Engineer: The target is DNA polymerase III subunit chi, from Gammaproteobacteria.

Target sequence: MTHIDFYILSDDASTARWHFVCRLIDKVTRLGHRVLVTLDDPAEAEHLDELLWTFKPESFIPHTRLPSDTQEQVEITTDLHSEIPLHNHHNVLINLSRVVPTYFSRFERLSEVVIQQPEILKNTREHYSFYRERGYPIQHRNV

Starting minibinder: MRKIVKKIAKKLKKKVKELSGGDAIVDVEVYFKDDGSSAIVLYVNGKIKAKVPIEGGRIYAHIKMSKKKEKKLRKLAKKLEKML

This is the structural model for those sequences.
Amino acid sequence: MTHIDFYILSDDASTARWHFVCRLIDKVTRLGHRVLVTLDDPAEAEHLDELLWTFKPESFIPHTRLPSDTQEQVEITTDLHSEIPLHNHHNVLINLSRVVPTYFSRFERLSEVVIQQPEILKNTREHYSFYRERGYPIQHRNV
Amino acid sequence: MRKIVKKIAKKLKKKVKELSGGDAIVDVEVYFKDDGSSAIVLYVNGKIKAKVPIEGGRIYAHIKMSKKKEKKLRKLAKKLEKML
Repeated sequence: MTHIDFYILSDDASTARWHFVCRLIDKVTRLGHRVLVTLDDPAEAEHLDELLWTFKPESFIPHTRLPSDTQEQVEITTDLHSEIPLHNHHNVLINLSRVVPTYFSRFERLSEVVIQQPEILKNTREHYSFYRERGYPIQHRNV
Repeated sequence: MRKIVKKIAKKLKKKVKELSGGDAIVDVEVYFKDDGSSAIVLYVNGKIKAKVPIEGGRIYAHIKMSKKKEKKLRKLAKKLEKML
């Protein structure tokens, strides 16, 4: 059963959210897990793609934007409905979308990342209700 | 070992300058890590264009350049492994 983590930042800045996501991806990939990141639009996917290349210059995190002919340890998608092959991803999903991906239960863990912006707070409260109503285990982490 | 890695970095910088053209600003940074590995990072006009880890006597390369330039840089990196 998928385990849900809500990472709650006290910061309201989008840059703080992006930086935390990069640090979380770095930690999870160093533990040997594969990661899928779900986002709303292509501009966000391009932004994360660039950040993963630049945020830690001395290291390389294998990543690609889906659809891709190659599998990478980190995959980035805006497809929330499984219309693209997910390359048998079963480890970690990091959801940054306003919508819970329909395929989230295929993953061992799902992470929500919350900053103090009203829209994000509203959306993540809706996601929390969705998971709770379905009996998923939920942890809150103040970071 | 650190002297050898710095020499490799200089050769890679020179090659990247050649591939990028005479008006490009090329910089290199060398990182020595606690586990004994190293990384060479190549910048062109302030943007990272290659990451070159060195570990276990091997040179690896992750390159964000055209396929033609990538092939030439990989060829040099493989040749430079003999210096390790």

Analyst: All structures and binding effects here are computed, not measured, and may be mistaken.

Engineer: What does A39V do? The binder's A39, on strand 2, rests against target E58.

Analyst: It is predicted to be neutral, so the starting sequence remains the working design. Valine touches the same glutamate, and its extra methyl groups seem to fit without adding anything useful.

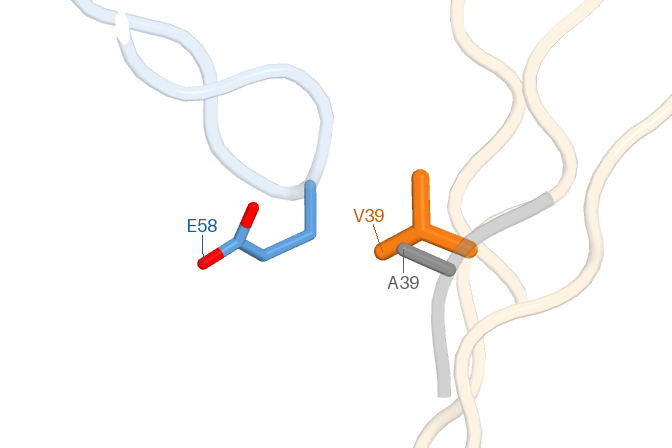
A39V beside target E58, with the old side chain gray, the new one orange and target residues blue. Only one of the repeated predictions is pictured each time, with dashes for its possible hydrogen bonds; some don't hold up in repeat predictions, and the text doesn't count them.

Engineer: And A39K/V41A? Besides changing that alanine, it shortens binder V41, which grazes target P57 and E58.

Analyst: Predicted binding is greatly reduced, and no reliable complex emerges. Lysine might be expected to suit a glutamate, but it may be too long here, or losing valine may weaken the binder's sheet.

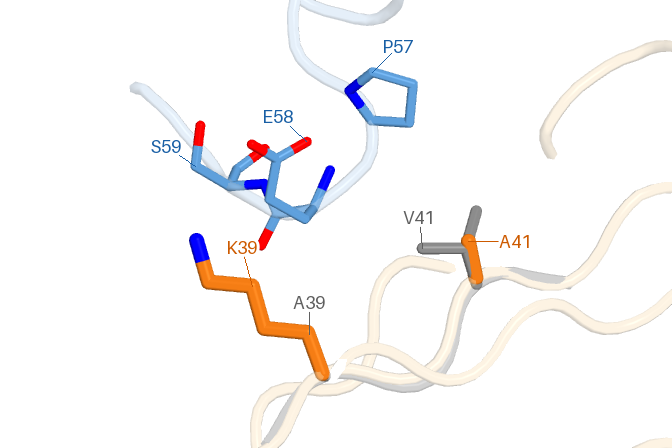
A39K/V41A laid onto the earlier pose, with target P57, E58 and S59.

Engineer: What does K49I/K51Q replace on strand 3, and how does it fare?

Analyst: Binder K49 only brushes target W53, whereas K51 lies against target W53 and P57 and hydrogen-bonds to the backbone of W53, K56 and S59. The variant is predicted to be strongly deleterious, with no dependable binding position. Lysine's charged tip can donate to several carbonyls at once, which glutamine probably cannot reproduce, though either mutation could contribute.

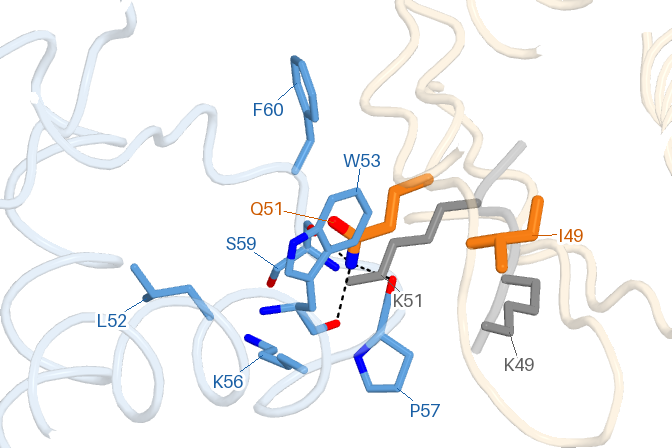
K49I/K51Q with target W53, K56, P57 and S59.

Engineer: How about Y43N/A50Q? Binder Y43, on strand 2, skims target P57, and A50, on strand 3, skims target W53.

Analyst: This pair is predicted to impair binding severely, leaving the binder's placement uncertain. Such marginal contacts don't explain the loss. Perhaps these residues support the binder's fold.

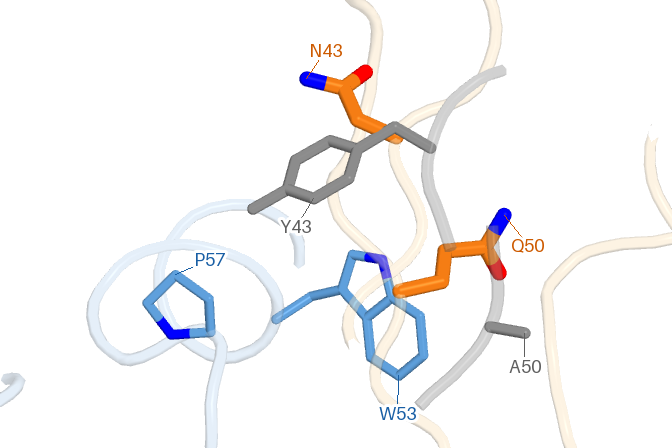
Y43N/A50Q laid onto the earlier pose, with target W53 and P57.

Engineer: What about Y31F/P53L? Binder Y31, on strand 1, touches target E58, while P53, on strand 3, has no consistent target contact.

Analyst: Predicted binding is improved, and this becomes the working design. Binder F31 touches target P57 as well as E58, and binder L53 and Y60 both meet target F60. Binder K51 gains hydrogen bonds to the target's P57 backbone and S59 side chain. Replacing proline may regularize the strand while adding hydrophobic surface, and phenylalanine may suit the target's proline ring, but their contributions cannot be separated.

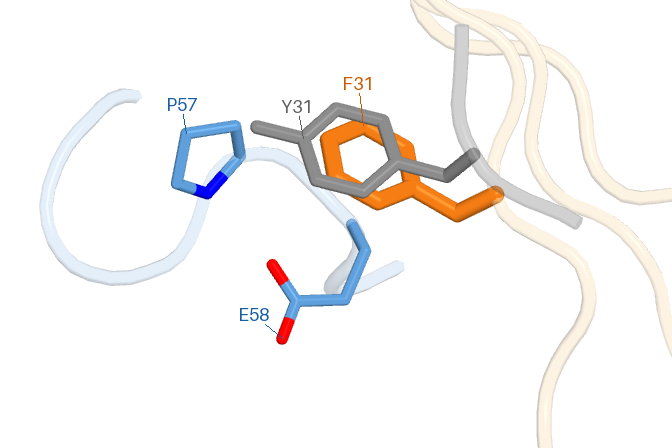
Y31F with target P57 and E58.

Engineer: And A50F/K51N on that background? Binder A50 hardly reaches target W53, while K51 holds that expanded hydrogen-bond network.

Analyst: It is predicted to bind far more weakly. Binder F50 finds no steady partner, and N51 touches target W53 and F60 without the hydrogen bonds. Asparagine is probably too short to reach the carbonyls.

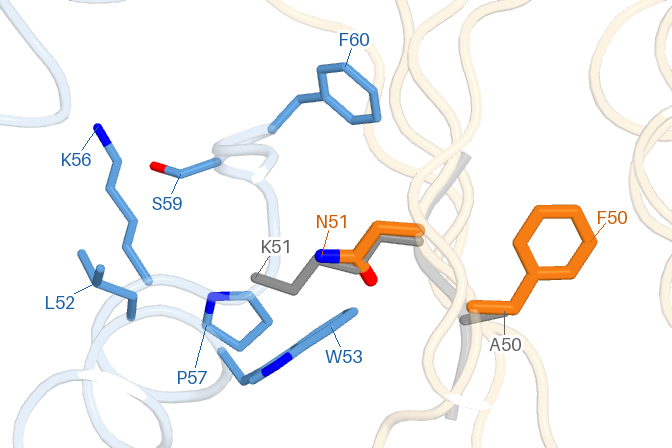
A50F/K51N with target W53, K56, P57, S59 and F60.

Engineer: What happens with I48W? Binder I48, on strand 3, sits against target W53 and P57, and its backbone hydrogen-bonds to W53.

Analyst: Predicted binding is sharply reduced. The new tryptophan touches target W53 and T54 but loses P57 and the hydrogen bond. Binder K51 gains target F60, yet loses its P57 packing and S59 side-chain bond, and binder H62 loses target P62. The bulky ring seems to shift the surrounding interface.

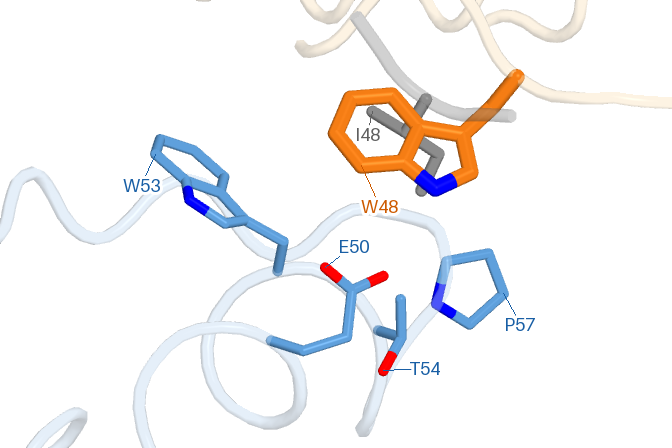
I48W with target W53, T54 and P57.

Engineer: And H62A? Binder H62, on strand 4, contacts target W53, F60, P62 and H63, and bonds to the H63 backbone.

Analyst: Predicted binding is essentially unchanged, and histidine stays. Alanine keeps only target W53 and F60, suggesting that the other contacts add little net benefit.

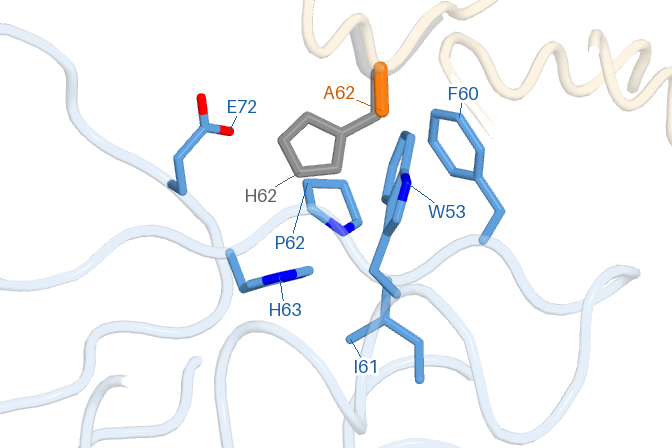
H62A with target W53, F60, P62 and H63.

Engineer: K51E/K64R changes the binder's hydrogen-bonding lysine along with loop residue K64, which forms a salt bridge with target D49, touches W53 and bonds to H63. What follows?

Analyst: The pair is predicted to be highly deleterious, with no trustworthy bound arrangement. Negatively charged glutamate cannot donate to carbonyls and probably repels them. The arginine's own effect is unknown.

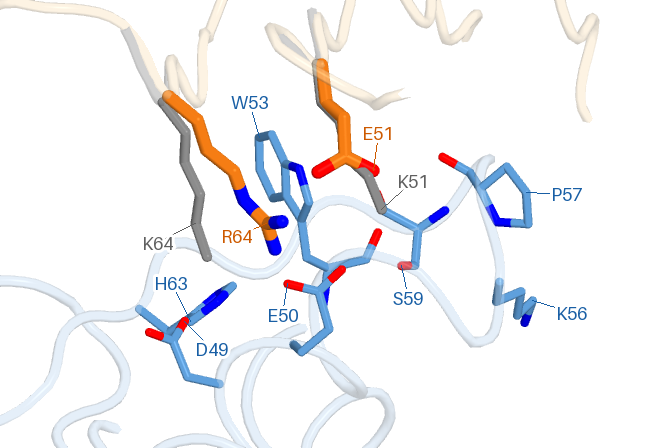
K51E/K64R laid onto the earlier pose, with target D49, W53, K56, S59 and H63.

Engineer: How does F31L/Y60F fare? Binder F31 covers target P57 and E58, and Y60, on strand 4, leans on target F60.

Analyst: It is predicted to be neutral and isn't carried forward. Both replacements keep those contacts, so neither the ring at binder position 31 nor the hydroxyl at 60 appears essential.

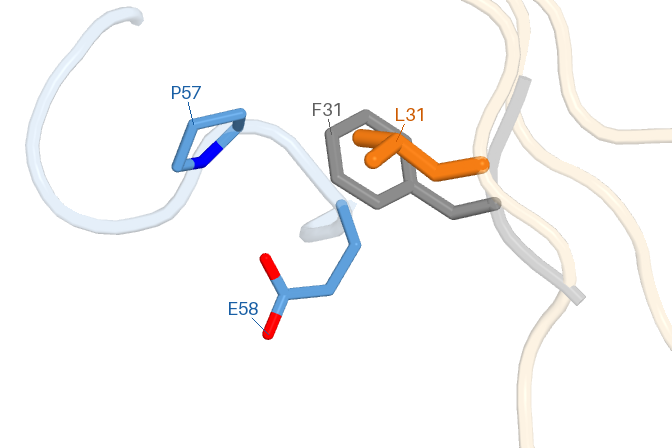
F31L with target P57 and E58.

Engineer: What about H62W, enlarging the binder histidine that spans target W53, F60, P62 and H63?

Analyst: This variant is predicted to bind much more weakly. Tryptophan retains only target W53 and F60. Binder L53 and Y60 lose target F60, and K51 loses its bond to the target's S59 side chain. Since alanine is tolerated here, crowding is a likelier cause than the missing histidine.

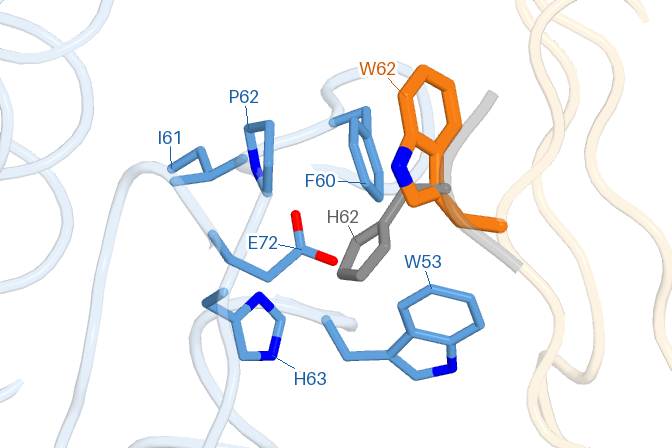
H62W with target W53, F60, P62 and H63.

Engineer: And K51P/A61F? Binder K51 bonds to the target loop, and A61, on strand 4, scarcely touches target F60.

Analyst: It is predicted to impair binding greatly, and no convincing complex forms. Proline removes the charged donor and may distort the strand, while phenylalanine could add crowding.

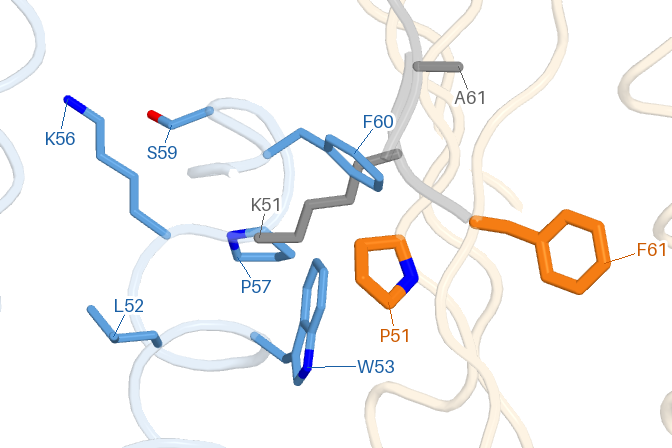
K51P/A61F with target W53, P57, S59 and F60.

Engineer: What does K64N do alone, replacing the binder lysine that engages target D49, W53 and H63?

Analyst: It is predicted to be beneficial and joins the working design. Asparagine keeps only target W53, giving up the salt bridge and hydrogen bond. Elsewhere, binder I48 gains target T54, binder K51 gains target F60, and binder H62 bonds to the target's I61 backbone. A shorter side chain may let its neighbors settle closer, outweighing the lost salt bridge.

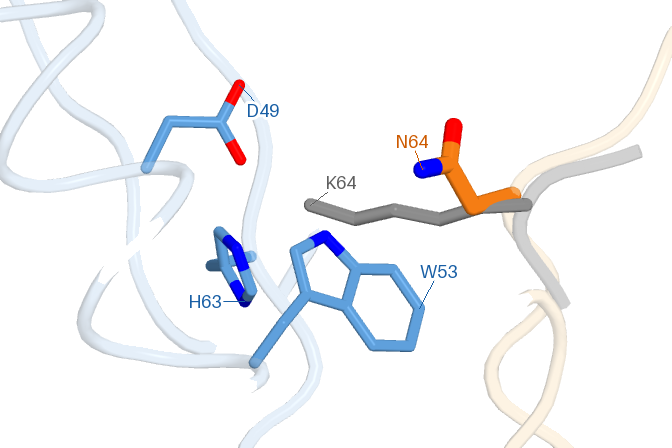
K64N with target D49, W53 and H63.

Engineer: How about L53A/Y60W? Both binder residues currently rest on target F60.

Analyst: Predicted binding is heavily reduced, with no reliable placement. Alanine may leave the target's ring uncovered, or tryptophan may not fit beside it.

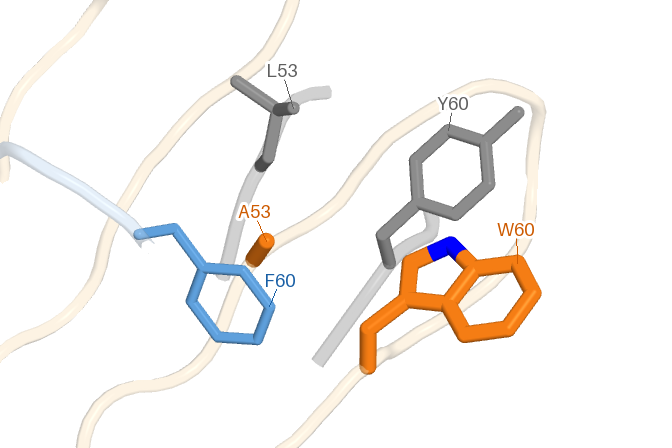
L53A/Y60W with target F60.

Engineer: And K51R/N64S? Binder K51 bonds to the backbone of target W53, K56, P57 and S59, plus the S59 side chain. Binder N64 touches target W53.

Analyst: The variant is predicted to be strongly deleterious. Serine keeps its contact, but arginine misses the target's K56 backbone and S59 side chain. Binder I48 also loses target T54, and binder H62 loses bonds to target I61 and H63. Positive charge alone may be insufficient, since arginine's flat tip donates in a different geometry, although serine could share responsibility.

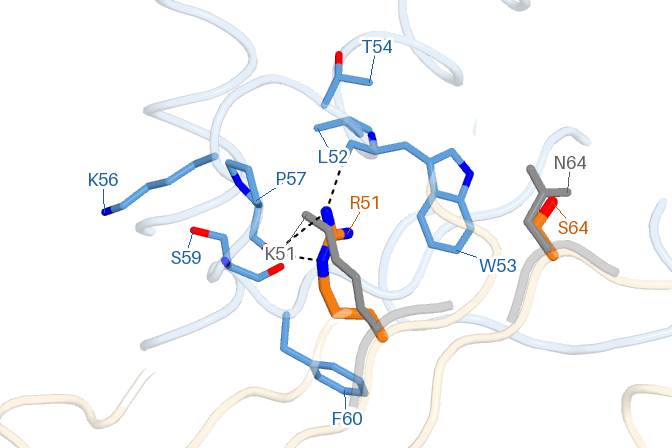
K51R/N64S with target W53, T54, K56, P57 and S59.

Engineer: What about K51L/L53V, changing that same lysine and the binder leucine against target F60?

Analyst: It is predicted to bind far more weakly, and its position on the target is unresolved. Leucine can mimic lysine's hydrocarbon stem but not its hydrogen bonds, and valine may fall short of the target's ring.

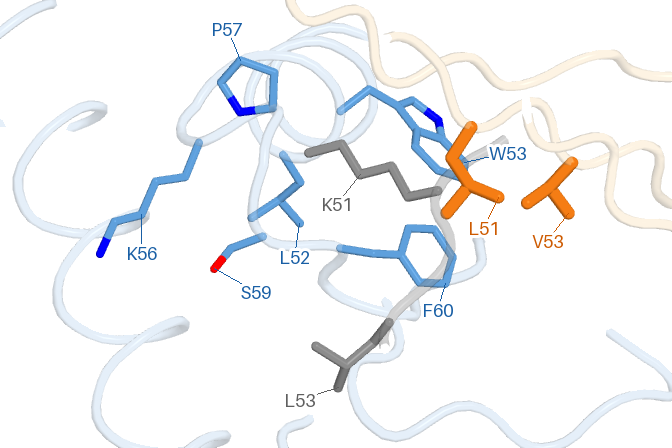
K51L/L53V with target W53, P57, S59 and F60.

Engineer: And K67R? Binder K67, on helix 2, forms a salt bridge with target D69.

Analyst: Predicted binding is about the same, so lysine remains. Arginine preserves the bridge, suggesting that either positive side chain serves here.

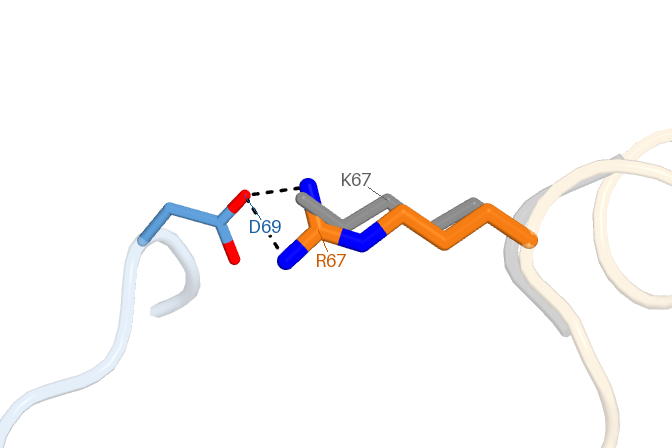
K67R with target D69.

Engineer: What does K33Y/L53W do? Binder K33, on strand 1, bonds to the target's E58 backbone, and binder L53 meets target F60.

Analyst: It is predicted to impair binding severely, with no credible bound arrangement. Tyrosine may forfeit the hydrogen bond, or tryptophan may overfill the space beside target F60.

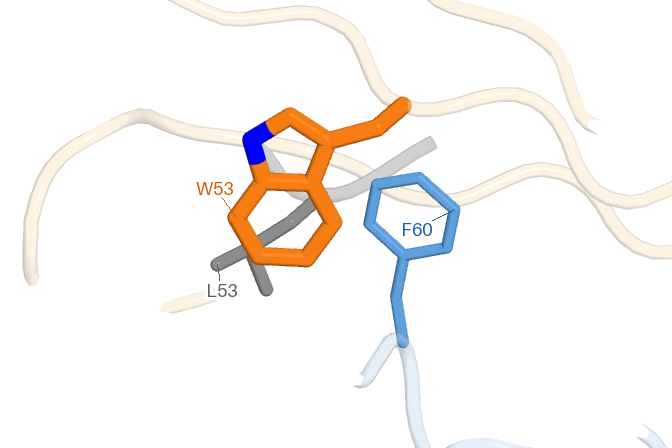
L53W with target F60.

Engineer: Which design comes out best overall?

Analyst: The one carrying Y31F/P53L/K64N. It is predicted to bind far more tightly than the start, with a confidently modelled interface.

Final sequence: MRKIVKKIAKKLKKKVKELSGGDAIVDVEVFFKDDGSSAIVLYVNGKIKAKVLIEGGRIYAHINMSKKKEKKLRKLAKKLEKML

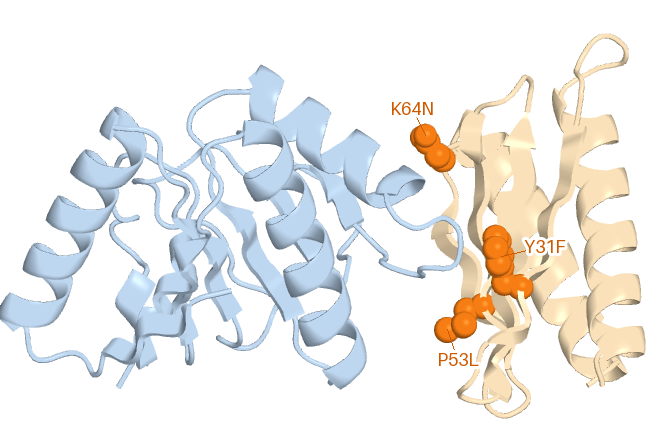
The final complex, with the target pale blue, the binder pale orange and the Y31F/P53L/K64N side chains as orange spheres.

Engineer: So what does this target want from a binder?

Analyst: The predictions favor a sheet that covers target W53, P57 and F60 and presents a lysine, binder K51, to the backbone of target W53, K56, P57 and S59. Every variant replacing that lysine is predicted to bind much more weakly, though each also carries a second mutation.

Around it, they favor moderately sized hydrophobic groups on the binder: isoleucine at 48, leucine at 53, phenylalanine or leucine at 31, and tyrosine or phenylalanine at 60. Position 39 accepts alanine or valine, 62 accepts histidine or alanine, and 64 does better with asparagine than lysine. In the final model, binder K33 bonds to the target's E58 backbone, binder D35 pairs with target R30, and a positive residue at binder position 67 pairs with target D69.

The predictions argue against tryptophan at binder positions 48 and 62 and, less certainly because those mutations come in pairs, at 53 and 60. They also suggest caution with binder V41, Y43 and A50, which make little target contact but may support the sheet that does.